# Fitting a nanobody to an acidic carrier domain

A surface that mixes carboxylates, hydroxyls and exposed hydrocarbon makes conflicting demands on a binder. Its nonpolar groups gain from being covered, while its polar groups resist losing water unless they are offered new partners. The target here, a carrier domain-containing protein from Aquirufa, poses this problem to a nanobody (VHH).

Target sequence, possibly one domain of the protein: MNFKHWLITQIASEASIAEEEVDCDMAFEHFNLDSLSIVSISFEMESVFQLENVDPSLFSEFNTINKLCVWMENQQ

Starting nanobody: EVQLVESGGGLVQPGRSLTLSCAASGFTLDDDVFGWYRQAPGKQRELVAAIEDDKTKYADSVKGRFTISRDNAKNSIYLQMNSLRPEDTALYYCAAFSVSERKLYWGQGTQVTVSS

Structure prediction before any mutation:
Amino acid sequence: MNFKHWLITQIASEASIAEEEVDCDMAFEHFNLDSLSIVSISFEMESVFQLENVDPSLFSEFNTINKLCVWMENQQ
Amino acid sequence: EVQLVESGGGLVQPGRSLTLSCAASGFTLDDDVFGWYRQAPGKQRELVAAIEDDKTKYADSVKGRFTISRDNAKNSIYLQMNSLRPEDTALYYCAAFSVSERKLYWGQGTQVTVSS
């Protein structure tokens, strides 16, 4: 399962930028995403990857794509 | 204690309408994100609608038919479902993300069954 590519796709879509412009080490707060986008990505992440206890606070705790991917991999 | 309680589900014929309600207790609605999600048997849970302040978001499959709203005086969130179709059959969950607590809350769900 490619968590990193999925996240790049979601962030690019919600921020209205090209996937090539997504910096995987940039804090999520710098992508100009609103709370609705973060909440939506959180709920879809839980569903798509069958993860437990995914919530929007993870985007603050693991605040870059690379950090969040490490957390997601550790849930396997 | 924070609680979300859904109501208003039931069995309805295609083309009819239902209104789902979600009563929230233990926090106010002003600072939080609220949503309705649904899960049909054997399918993934999916977003139906979400609301933060005046901003709304809808799944493409329900856009133009469903409307999310809130009533801060009653501390409640609603989903107006019009033109219901058999594919709308699912367990509908109310969800809330508390920005101040950075915590996610789910209701227990209310069943909507659309069948002729």

All structures and binding changes described here are computed by a model, not measured. Residues are numbered sequentially along each chain, without an antibody numbering scheme. Each round mutates the best binder so far, called the reference, and is judged against it. The first reference is the starting nanobody, which the model cannot place on the target with confidence.

## Round 1: E52I/K55R

Swapping in E52I/K55R is predicted to leave the nanobody about as good a binder as before. The variant does take a defined position, in which both new CDR2 residues lie against target Phe43 and Arg55 hydrogen-bonds to its backbone. These contacts bring no clear advantage, and the mutations are not kept.

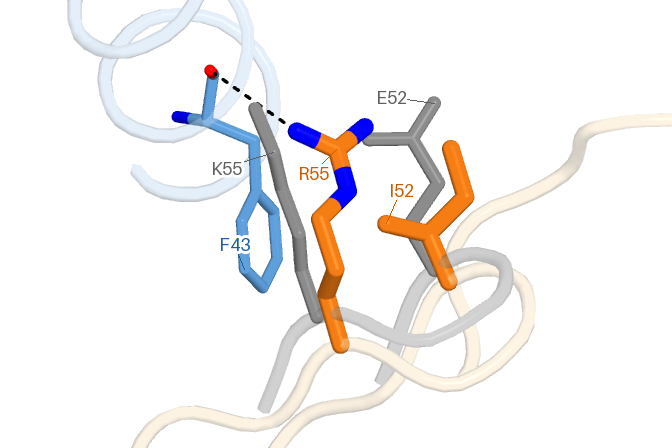
E52I/K55R near target Phe43, with the old binder laid onto the new pose, old side chains in gray, new ones in orange and target residues in blue. Throughout, dashed lines are the polar contacts of just the one model drawn; the text follows the consensus of the predictions, so the two can differ.

## Round 2: I51V/K57Q

The I51V/K57Q variant's modelled grip is looser than the reference's. CDR2 loses a methylene group and a positive charge, but neither design is placed reliably enough to show which matters.

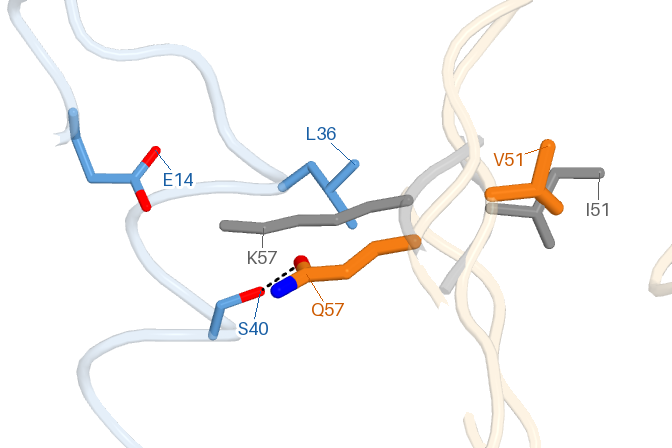
I51V/K57Q with target Glu14, Leu36 and Ser40.

## Round 3: A50Y/K57H

On this prediction, A50Y/K57H would make binding weaker. CDR2 gains a bulky phenol and trades an ammonium group for a mostly neutral imidazole. There are no dependable contacts to explain the loss.

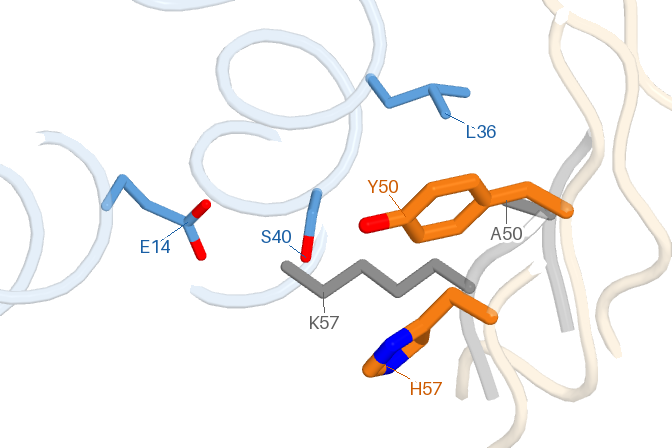
A50Y/K57H with target Glu14, Leu36 and Ser40.

## Round 4: K57N

The computed effect of K57N on binding is unfavorable. The geometry remains uncertain, but this isolated mutation suggests that the charge or reach of binder Lys57 is useful.

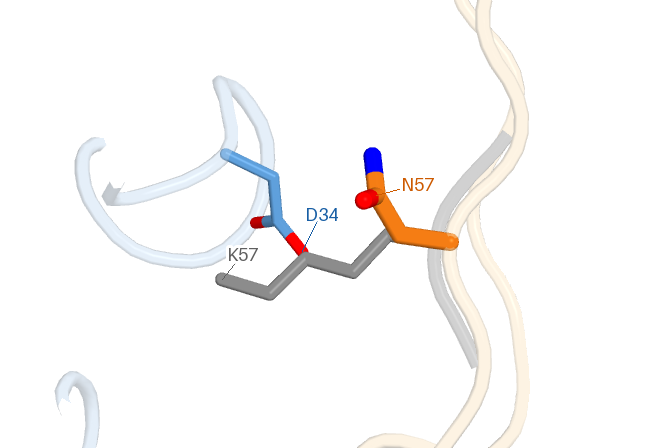
K57N with target Asp34, the old binder laid onto the new pose.

## Round 5: V33F/E52V

Against the reference, the predicted outcome of V33F/E52V is a loss. An aromatic ring enters CDR1 as a carboxylate leaves CDR2. No settled arrangement emerges, and the two effects cannot be separated.

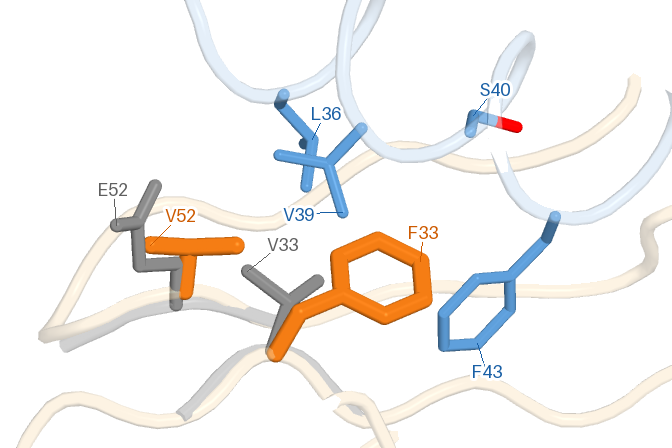
V33F/E52V with target Leu36, Val39, Ser40 and Phe43, the old binder laid onto the new pose.

## Round 6: K57T

When K57T is introduced into the reference, predicted binding declines. Contacts are again unresolved. Like asparagine, threonine is short and neutral, so polarity alone seems a poor substitute for lysine.

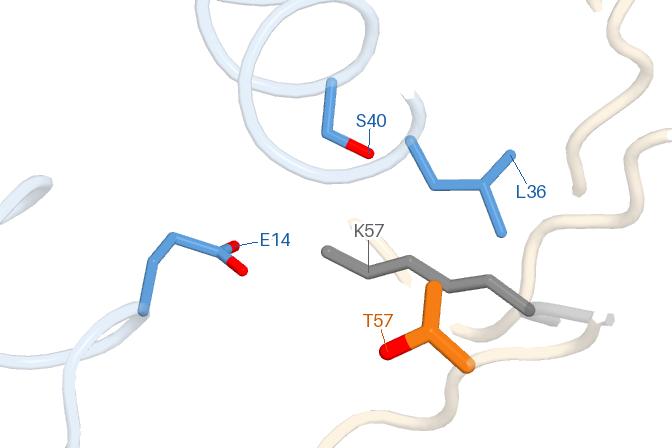
K57T with target Glu14, Leu36 and Ser40.

## Round 7: V33L

Swapping in V33L is expected to give a weaker binder. Leucine is hydrophobic like valine, but longer and branched farther from the backbone. Shape may therefore matter here, although no trustworthy structure shows how.

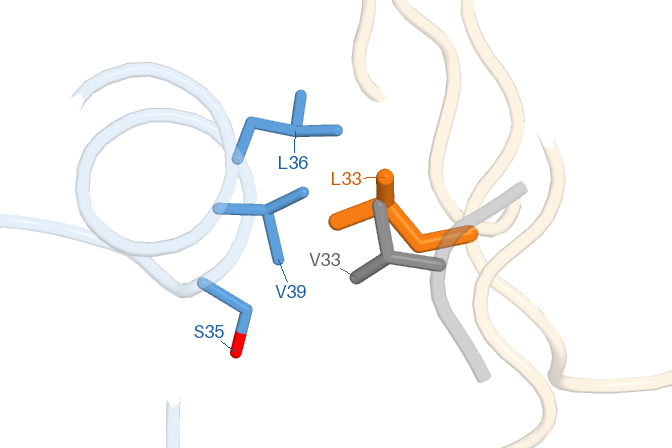
V33L with target Ser35, Leu36 and Val39.

## Round 8: R102S

The R102S variant's predicted grip is tighter than before. The nanobody now has a well-defined position, although Ser102 in CDR3 only grazes target Ser57 and Ser60. The benefit may come more from removing a long, cationic side chain than from anything serine adds. This variant becomes the reference.

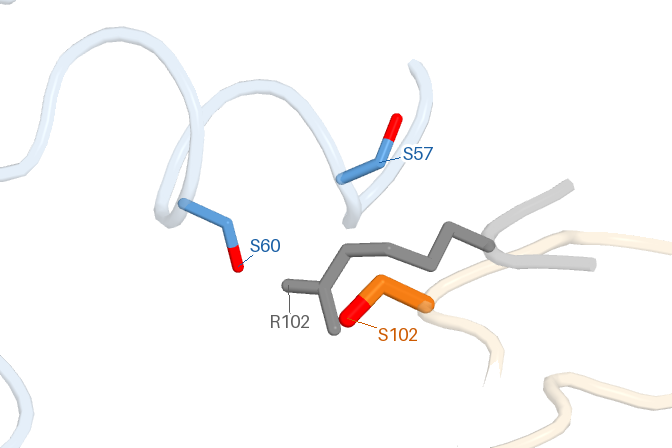
R102S with target Ser57 and Ser60.

## Round 9: E52T/K57S

On this prediction, E52T/K57S would make binding far weaker. In the reference, binder Lys57 forms a salt bridge with target Glu14 and lies along Leu36 and Ser40. Binder Glu52 rests against target Ser35 and Leu36 and hydrogen-bonds to the Leu36 backbone, despite the like charge of target Asp34 nearby.

With the shorter side chains, the model no longer finds a convincing fit. Loss of the salt bridge would agree with the earlier lysine replacements, but either mutation may contribute.

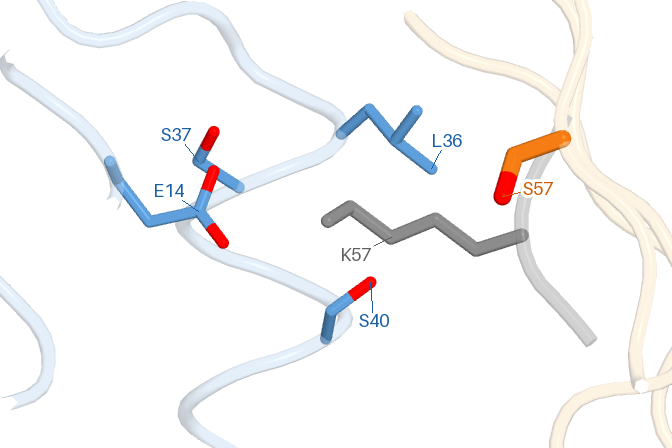
K57S with target Glu14, Leu36, Ser37 and Ser40.

## Round 10: V33G

The computed effect of V33G is strongly unfavorable. Binder Val33 nestles against Ser35, Leu36 and Val39 on a target helix, whereas the glycine variant cannot be placed reliably. Removing the side chain probably leaves a gap and may also loosen CDR1.

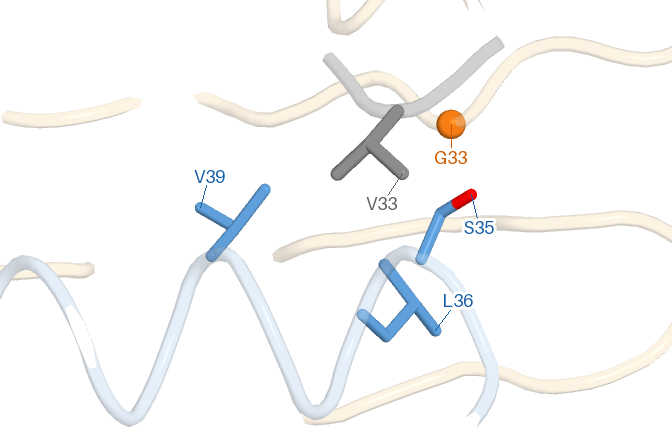
V33G with target Ser35, Leu36 and Val39.

## Round 11: A95L

Against the reference, the predicted outcome of A95L is a large gain. Ala95, at the base of CDR3, has no consistent contact with the target, but leucine reaches target Phe43. Covering an aromatic ring with an aliphatic side chain plausibly shields both from water.

The surroundings also adjust. Binder Trp106 leaves Phe43, binder Arg45 settles against target Phe43 and Glu46, and binder Gln44 gains a hydrogen bond to that glutamate's backbone. The benefit may reflect this whole rearrangement. A95L is carried forward.

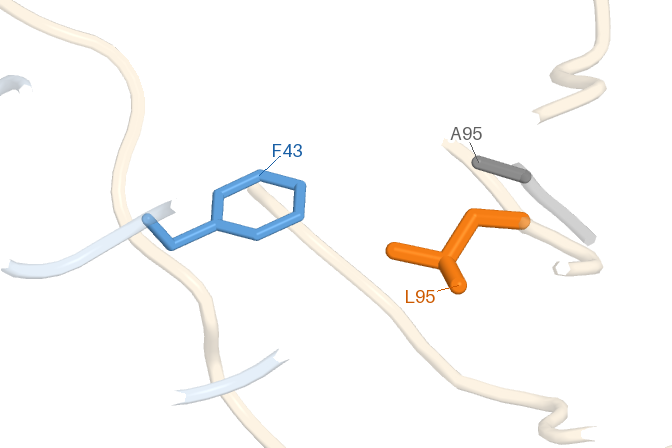
A95L with target Phe43.

## Round 12: I51V/F97D

When I51V/F97D is introduced, predicted binding declines sharply. Binder Ile51 only brushes target Leu36, while binder Phe97 covers target Val39 and Pro56. The variant has no clear binding position. Replacing a ring with a carboxylate on this nonpolar patch is the likelier cause, though F97D is not tested alone.

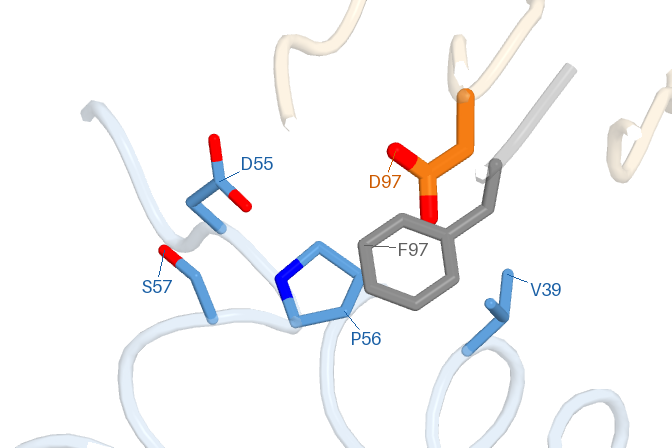
F97D with target Val39, Asp55, Pro56 and Ser57.

## Round 13: V33K

Swapping in V33K is predicted to leave a far weaker binder. Valine's fit against target Ser35, Leu36 and Val39 gives way to an uncertain arrangement. Even on an acidic target, a long, charged side chain appears unsuited to this largely nonpolar spot.

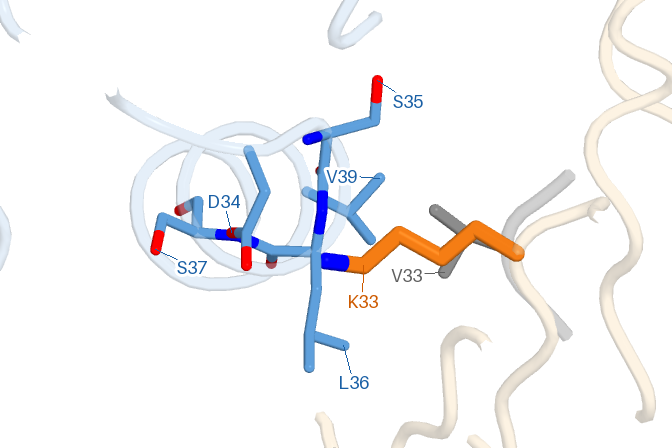
V33K with target Asp34, Ser35, Leu36, Ser37 and Val39, the variant laid onto the earlier design's pose.

## Round 14: T28N/S102D

The T28N/S102D variant's modelled grip is tighter than the reference's. Binder position 28 makes no lasting contact as either residue. Binder Ser102 merely skims target Asp55, Ser57 and Ser60, whereas Asp102 sits against Ser57 and hydrogen-bonds to Ser60.

A carboxylate is a good acceptor for a serine hydroxyl, which offers a plausible explanation, but a contribution from T28N cannot be excluded. Both mutations join the reference.

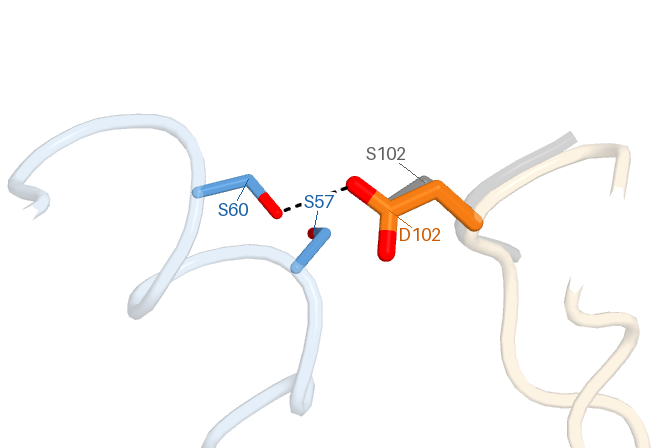
S102D with target Ser57 and Ser60.

## Round 15: L104V

On this prediction, L104V would make binding much weaker. Leu104 in CDR3 spans target Phe43 and Pro56, while the shorter valine reaches only Pro56. Binder Trp106 returns to Phe43, binder Arg45 loses its packing against target Phe43 and Glu46, and binder Gln44 loses a hydrogen bond to the backbone of target Leu51. Leucine's reach thus seems to support the neighboring framework contacts.

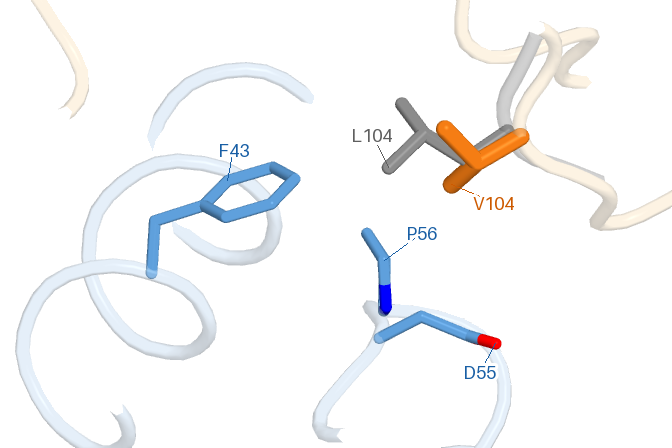
L104V with target Phe43, Asp55 and Pro56.

## Round 16: A50L

The computed effect of A50L is roughly neutral. Binder Ala50 scarcely reaches target Leu36, while leucine contacts Leu36, Val39 and Ser40. However, binder Glu52 loses its hydrogen bond to the backbone of target Ser35, which may offset the added packing. The reference is unchanged.

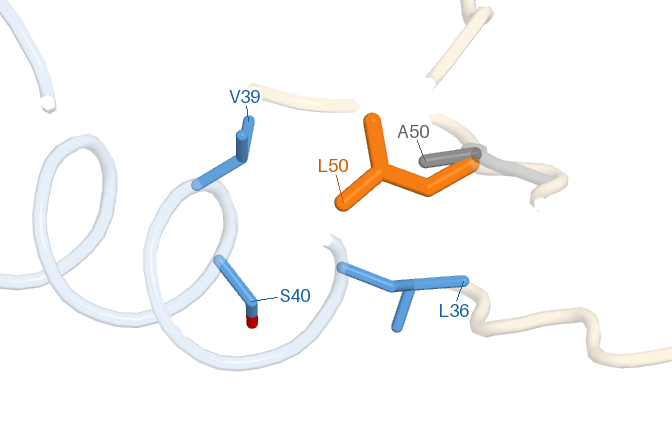
A50L with target Leu36, Val39 and Ser40.

## Round 17: E52Q

Compared with the reference, E52Q is predicted to be a wash. Binder Glu52 lies against target Ser35 and Leu36 and hydrogen-bonds to the backbone of each, but sits close to the negative charge of target Asp34. Glutamine removes that repulsion and keeps only the Leu36 interactions. The effects plausibly cancel, and glutamate stays.

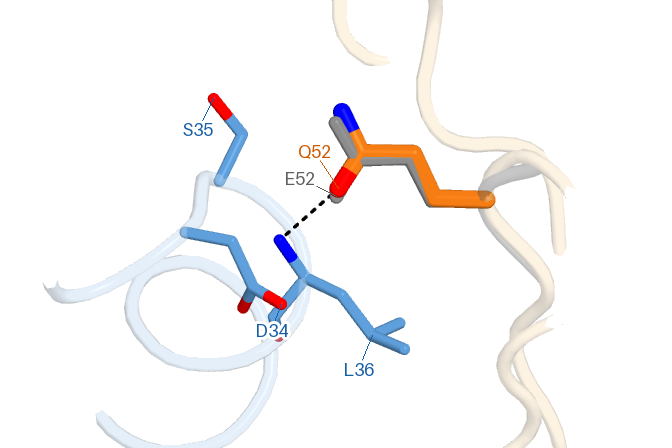
E52Q with target Asp34, Ser35 and Leu36.

## Round 18: V33Y

When V33Y enters the reference, predicted binding declines steeply. The model can no longer seat the nanobody with confidence. Tyrosine is probably too large for the space valine fills beside target Ser35, Leu36 and Val39.

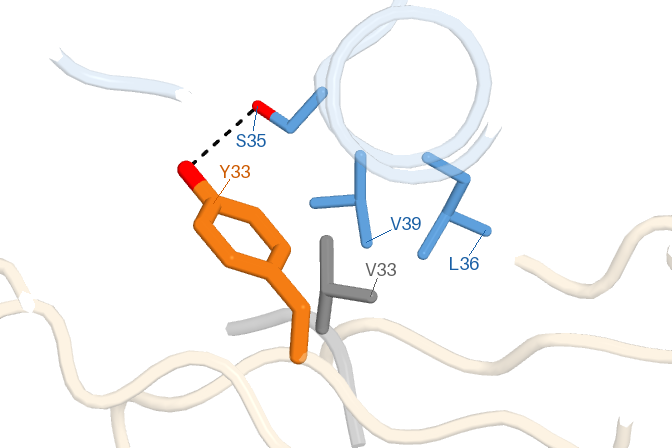
V33Y with target Ser35, Leu36 and Val39.

## Round 19: V33N

Swapping in V33N is expected to give a much weaker binder. Asparagine keeps valine's contact with target Leu36 but not those with Ser35 and Val39. Binder Glu52 gains a hydrogen bond to target Ser35, while binder Arg45 loses its packing against target Glu46. Similar size is apparently not enough when an amide replaces branched hydrocarbon.

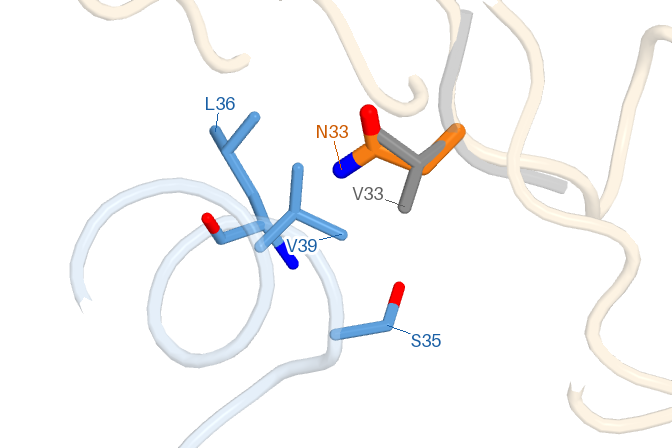
V33N with target Ser35, Leu36 and Val39.

## The resulting design

The best design is the reference established in round 14, which differs from the start by T28N/A95L/R102D. It is predicted to bind far better than the starting nanobody, and its interface is modelled with confidence.

Final nanobody: EVQLVESGGGLVQPGRSLTLSCAASGFNLDDDVFGWYRQAPGKQRELVAAIEDDKTKYADSVKGRFTISRDNAKNSIYLQMNSLRPEDTALYYCLAFSVSEDKLYWGQGTQVTVSS

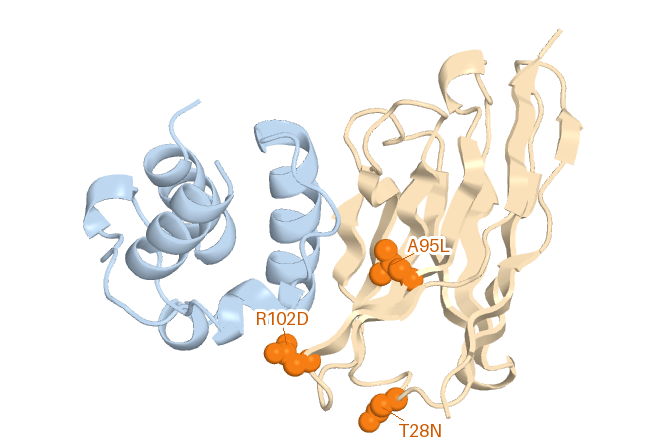
The final complex, with the target in pale blue, the binder in pale orange and side chains that differ from the start as orange spheres.

## What this target wants from a binder

The predictions favor a closely fitted nonpolar core over target Leu36, Val39, Phe43 and Pro56. Binder Leu95 and Leu104 have the reach to meet Phe43, alongside framework Tyr37, Arg45 and Leu47, while the ring of binder Phe97 covers Val39 and Pro56. Binder position 33 favors compact, branched valine over every replacement tried.

Around this core, the predictions favor locally matched polar groups. Binder Lys57 pairs with target Glu14. Binder Lys55 and Arg45 form salt bridges with target Asp34 and Glu46 respectively, and binder Gln44 hydrogen-bonds to the target backbone, although these residues are not tested individually. Binder position 102 does better with a short polar residue than with arginine, and position 52 accepts glutamate or glutamine as a partner for the target backbone.

The predictions argue against shortening either CDR3 leucine, replacing Lys57 with a shorter neutral residue, or putting charged or polar groups into the core. They also suggest that added packing or relieved repulsion may bring no gain when an existing hydrogen bond is given up in exchange.